Side-chain swaps in a nanobody against a TNT-related toxin protein

The starting design was a 121-residue nanobody, modelled with CDR2, CDR3 and part of its framework against a largely loop-built surface. Its target was the glycohydrolase toxin TNT-related protein from Buchananella hordeovulneris, possibly a single domain of it.

Target sequence: MEEVSVNWAPNRGLIPGTEQLFTRLADFTAAFGDIVDRVGHPGGRFFEVQVNGRPLTIGQRAIDPRRAVEPLYRYRIVDLPPGWAIRVGTIAPALGGRGGGTQIQILDQLGGAKTALALVDKGVLVSWPTSR

Starting nanobody: QVQLVESGGGLVQPGGSLRLSCAASGINFRASVVGWYRQAPGKQRELVARSFSEKYLEYADSVKGRFTISRDNDKSTVYLQMNSLKPEDTAVYYCNIASEDPEYDEPEYSWGQGTQVTVSS

Folding the sequences together gives this model.
């Protein structure tokens, strides 16, 4: 991976004032369910919450429309270790999309947002749908 | 390339106050989760206070009501105001910054060298 300094969108691409932090999985699941997904390979650190079992549209994710051809990877959150947190926010309009989806990151005990690969390896996420 | 410099430690009597500072360079401080940790001799390093953002702060139970974490994003500096200090607060205090990388790859963690706080009569 090339080392690149990337300018983050204002407020991580989220609507100001919508950030929430969950330290208990049960509280998160009660509010948002336990199914999240991402467009793009599992080396990424951002996820969106599915609504009524349906993935968000590209416009609701406010990502580059050219990414519509990338695979969708689905996960179930099955654990949140002590000292970890789920950071949640509402996606702002961007890149021709209206936003409005719910974005999350899962932060470890030092506050670092973990990749899907690391979260599956740690047992925080399980791939969905996956046979074992 | 990332450097963290802690300062503000020292010797203080019980009930006293100290203000720790951690100045960061070489990192996107505004996007980072920042925190203070401490390690007493013979013990494991433990969380003291952590700032996920300007709004979301976390404190260890043992310091709630006595310690306050704050950040100045324009100066890339995180602070720990320590009031009502007790002998059991004696430790080396470390700052840690977990930067948010681009969309891909694992986060980077950076630690300062530590600053000694000694609370003694």

Numbering is sequential along each chain, with no antibody scheme. Binder V33, Y37, A98, P107, Y109 and W111 gathered around the target's 108–114 segment. In CDR2, R50 hydrogen bonded to target backbone, while F52 and Y56 lay against target L21. Acidic residues in CDR3 paired with target R12, R38, R67, R87 and K114.

All structures and binding changes here were computed, and none was measured. Each mutant was compared with its parent, the best design up to that point.

The first mutant, Y109F in CDR3, was predicted to be deleterious. The tyrosine had hydrogen bonded to target D108 and rested against D108, L110 and G112, whereas the phenylalanine version could not be placed reliably on the target. Only the hydroxyl was removed, which suggests that its bond to D108 mattered.

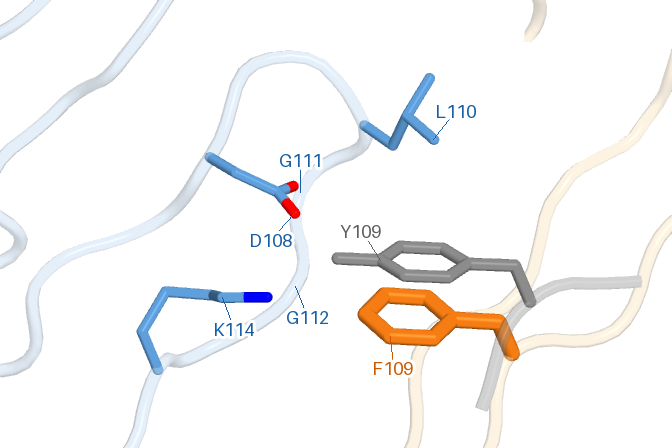
Y109F beside target D108, L110 and G112, with the old side chain gray, the new one orange and target residues blue. In every panel, a dashed line is a polar contact in that particular model; only those that persist from model to model count as bonds in the text.

Pairing Y56F in CDR2 with E106Y in CDR3 sent computed binding down. Y56 had bonded to the backbone of target E19 and touched E19, Q20 and L21. E106 had formed a salt bridge with target K114 and hydrogen bonds with T115. Phenylalanine has no hydroxyl and tyrosine no negative charge, but the mutant's placement was uncertain and neither swap could be singled out.

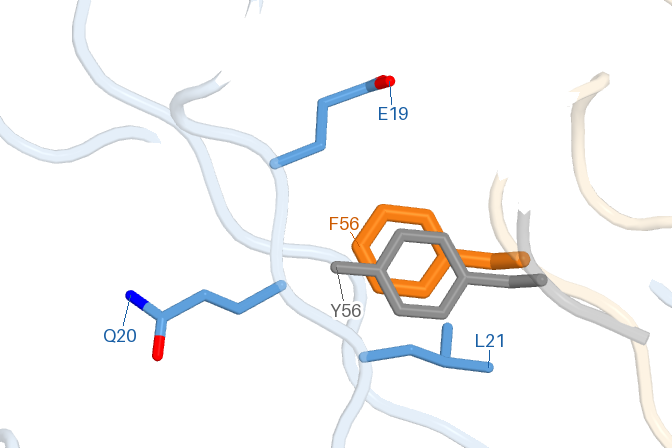
Y56F with target E19, Q20 and L21.

With Y109H, predicted binding was weaker, and no dependable pose emerged. Histidine can donate a hydrogen bond, but it is shorter than tyrosine and offers less nonpolar surface. It probably could not both reach target D108 and cover L110 and G112.

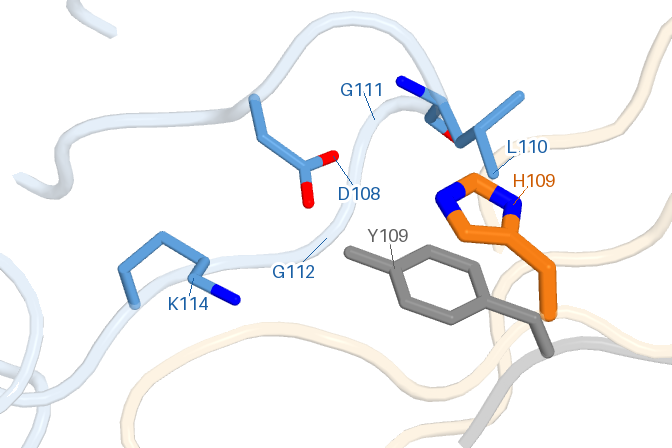
Y109H laid onto the parent's pose, near target D108, L110 and G112.

G26S in CDR1 together with Y56L was predicted to be beneficial, and this mutant became the parent. Position 26 made no lasting contact either way. L56 kept only the contact with target L21, giving up tyrosine's hydrogen bond to E19, so that bond was apparently dispensable. Elsewhere, binder R50 gained a bond to the backbone of target D108, while binder F52 and E100 lost touch with target A85 and W8, respectively. Leucine against leucine is a reasonable hydrophobic match, though the two swaps were not tested separately.

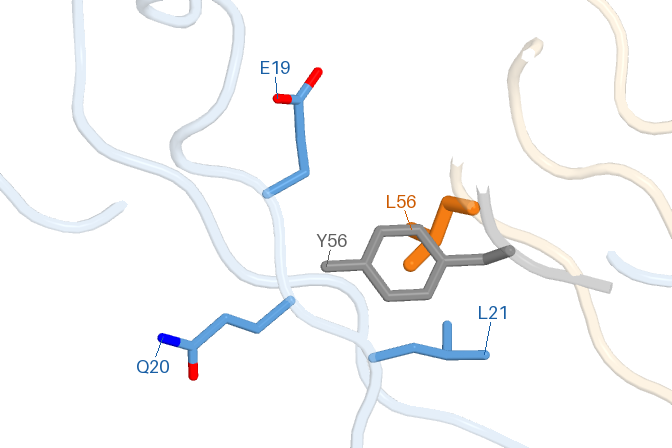
Y56L with target E19, Q20 and L21.

Computed binding fell for K55R plus L56Y, both in CDR2. K55 had no regular partner on the target, L56 had leaned on target L21, and the mutant's position was unresolved. The result fit a preference for leucine at 56, but the starting design had docked with tyrosine there, so the arginine may have contributed.

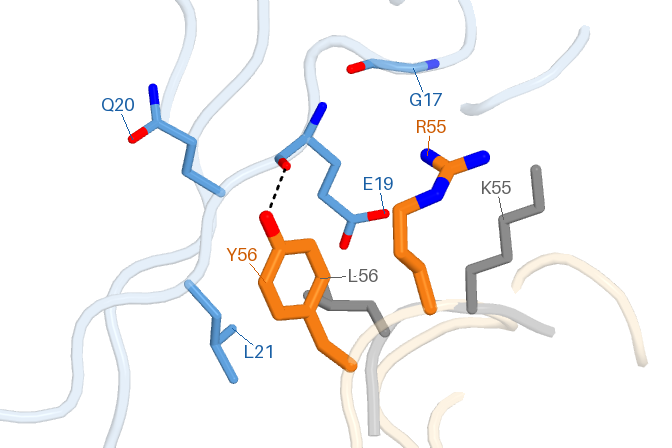
L56Y and K55R near target G17, E19, Q20 and L21.

The single swap E58N in CDR2 gave stronger predicted binding and was carried forward. The glutamate had only grazed target L21 and T23, whereas asparagine settled against L21. A shorter, uncharged side chain is plausibly easier to accommodate next to a leucine. Binder L56 also picked up target Q20. In CDR3, P102 gained a backbone hydrogen bond to target R45, while E103, Y104 and D105 each lost a hydrogen bond, apparently an affordable trade.

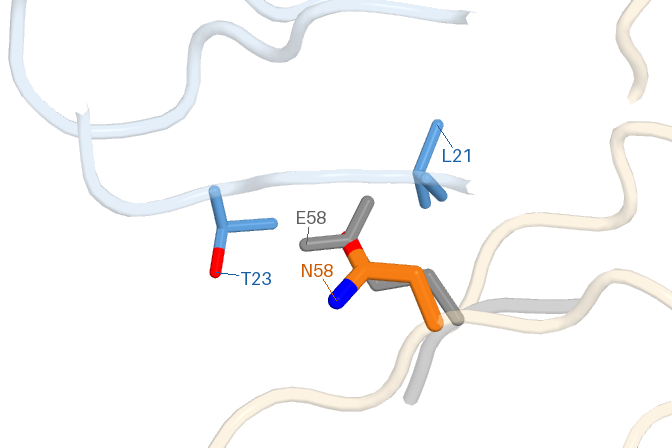
E58N beside target L21 and T23.

F52A with L56I was predicted to be damaging. F52 had covered target L21 and L107. Alanine kept L21 and made a backbone hydrogen bond to target R87, but no longer reached L107. I56 added target E19 to leucine's contacts with Q20 and L21. CDR3 recovered two backbone bonds, although binder E100 lost its salt bridge to target R12. Reduced hydrophobic cover at 52 is a plausible cause, which this pair could not establish.

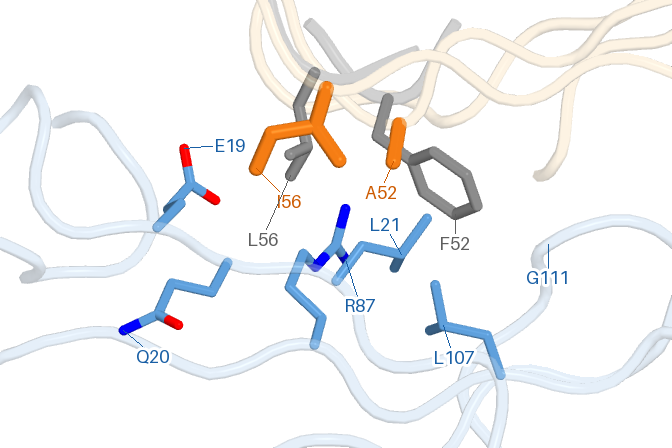
F52A and L56I among target E19, Q20, L21, R87 and L107.

Predicted binding dropped sharply with R50H in CDR2 and P107T in CDR3. R50 had bonded to the backbone of target G83, D108 and Q109, and P107 had lain along target G112, A113 and K114. The model found no convincing arrangement for the mutant. Histidine lacks arginine's reach and array of donors, and threonine lacks proline's rigidity, so either swap could have been costly.

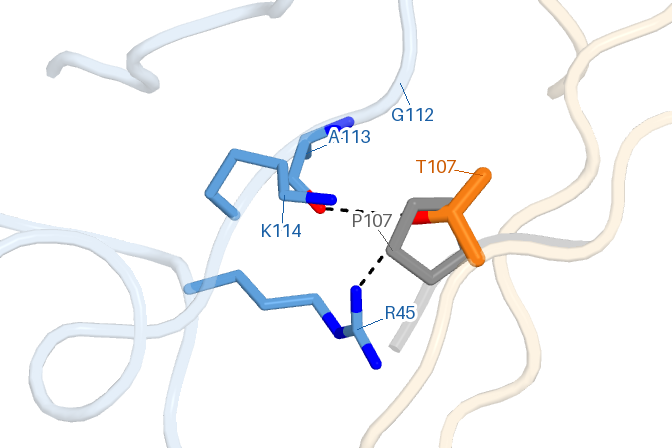
P107T near target R45, G112, A113 and K114.

N28Y in CDR1 combined with D105R in CDR3 was predicted to be neutral, and the parent stayed. N28 had touched target W8, but the tyrosine found no consistent partner. D105 had bonded through its backbone to target R45, while the arginine merely brushed G43, R45 and T115. Binder P102 lost its bond to R45, and binder E103 its salt bridge to target R38. These contacts seem to have contributed little, unless the effects cancelled.

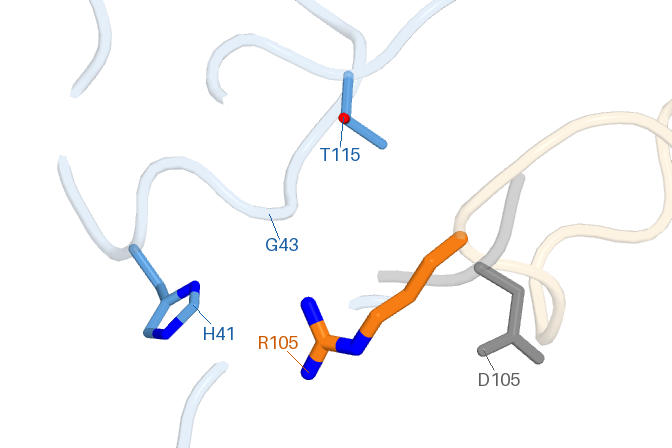
D105R near target H41, G43 and T115.

For D101P and Y109W, both in CDR3, computed binding went down steeply. P101 preserved the backbone bond to target R45 and also rested against that residue. W109 touched target D108 and L110 but lost the hydrogen bond to D108 and the contact with G112. Given the earlier single swaps at 109, tryptophan is the likelier culprit, though proline may also have constrained the loop unfavorably.

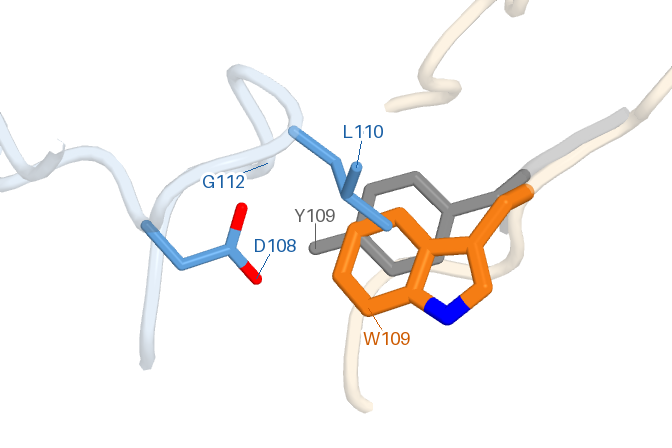
Y109W with target D108, L110 and G112.

F52L plus P107Q was predicted to be strongly deleterious. The parent's phenylalanine had sat against target L21 and L107, and its proline against target G112 through K114. No trustworthy pose showed what replaced those contacts. Leucine retains hydrophobic character, whereas glutamine puts a flexible polar chain in place of a compact ring, but their effects could not be separated.

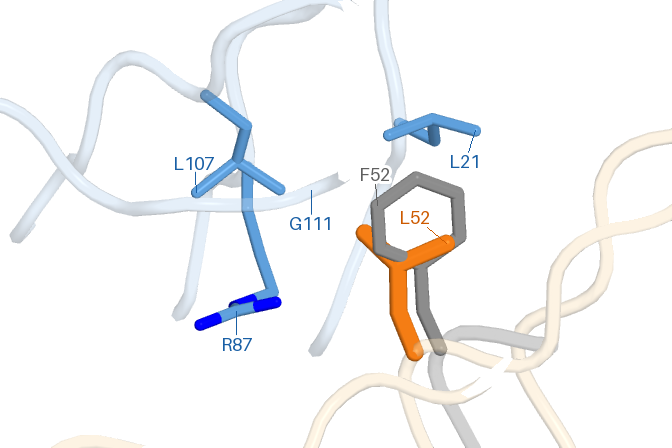
F52L near target L21, R87, L107 and G111.

Combining R50K with P107Q weakened predicted binding. Lysine kept the bond to the backbone of target Q109 but lost those to G83 and D108, and Q107 made no persistent contact. Binder L56, P102 and E103 also shed contacts. Since lysine retains the charge, arginine's broad guanidinium group may be what suits this cluster of backbone groups, although losing the proline could also explain the result.

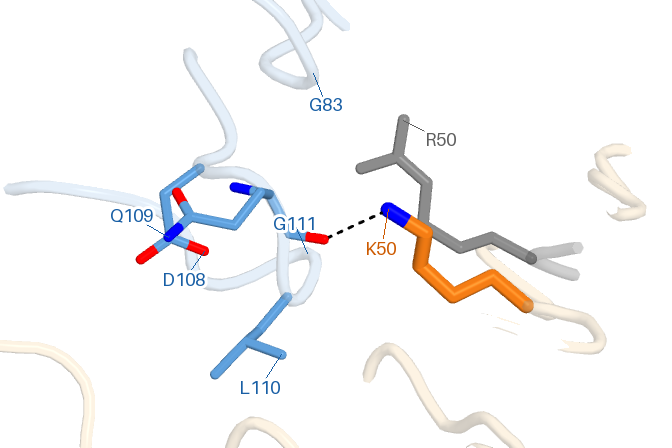
R50K with target G83, D108, Q109 and L110.

A31P in CDR1 with E103P in CDR3 lowered computed binding. Position 31 kept its backbone bond to target R12. P103 traded the glutamate's salt bridge with target R38 for contact with target W8, which binder D101 now touched too. That bridge had already vanished in a neutral mutant, so the contacts gave no clear explanation; backbone strain from the prolines is one possibility.

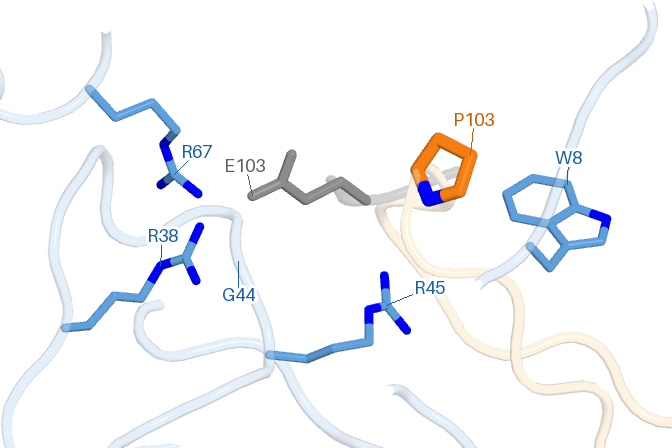
E103P among target W8, R38, R45 and R67.

F52I with D101L was predicted to be advantageous and became the new parent. Isoleucine kept the contacts with target L21 and L107, and added both a contact and a backbone hydrogen bond with target R87. Alanine had made that bond too, so retaining hydrophobic bulk may have been the difference. L101 kept aspartate's backbone bond to target R45, which needs no acidic side chain. Neither swap could be credited alone.

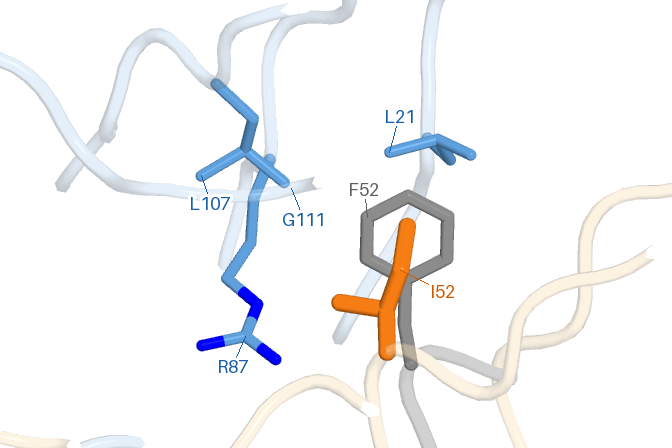
F52I with target L21, R87, L107 and G111.

Computed binding went up with E100S and E108Y in CDR3, and both were kept. E100 had formed salt bridges with target R12 and R45; the small serine instead sat against target A113 and bonded to its backbone. Binder position 108 stayed clear of the target before and after. Binder L101 and P102 gained contact with target W8, and binder S53 bonded to target E19, while binder A31 and E103 lost their bonds to target arginines. Closer nonpolar contact may have outweighed the lost ion pairs, though an indirect effect of Y108 remains possible.

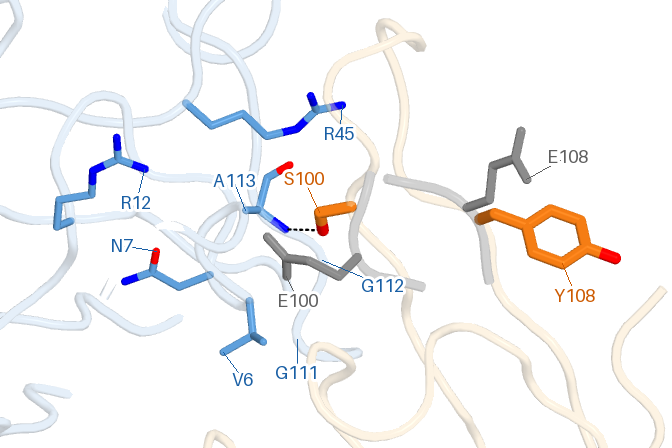
E100S and E108Y near target R12, R45, G112 and A113.

That mutant was the best overall, carrying G26S, F52I, Y56L, E58N, E100S, D101L and E108Y. Its predicted binding was much stronger than the starting design's, and its interface was modelled with confidence.

Final nanobody: QVQLVESGGGLVQPGGSLRLSCAASSINFRASVVGWYRQAPGKQRELVARSISEKLLNYADSVKGRFTISRDNDKSTVYLQMNSLKPEDTAVYYCNIASSLPEYDEPYYSWGQGTQVTVSS

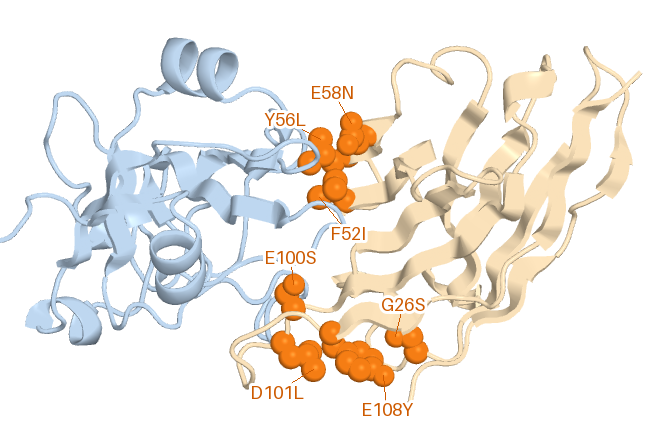
The final complex, with the target pale blue, the binder pale orange and side chains that differ from the start as orange spheres.

The predictions favor a binder that surrounds the target's 108–114 segment. The clearest preference is tyrosine at binder 109, bonding to target D108 and covering L110 and G112. Binder R50, donating hydrogen bonds to target backbone, and P107, lying along G112 and K114, also look worth keeping, though they were only replaced in double mutants. Binder V33, Y37, A98 and W111 flanked target L110 and G111 but were never varied.

Around target L21 and L107, the predictions favor aliphatic side chains, with isoleucine at 52 and leucine at 56, and a neutral asparagine at 58. In CDR3 they lean toward a small hydrogen-bonding residue at 100 and nonpolar residues at 101 and 102 beside target W8. Despite the target's many arginines, the only salt bridge left at the end joined binder E106 to target K114. The modelled results argue against other aromatics at 109 or glutamate at 58 and, less firmly, against shortening 50, shrinking 52 to alanine, replacing P107 or adding prolines to the loops.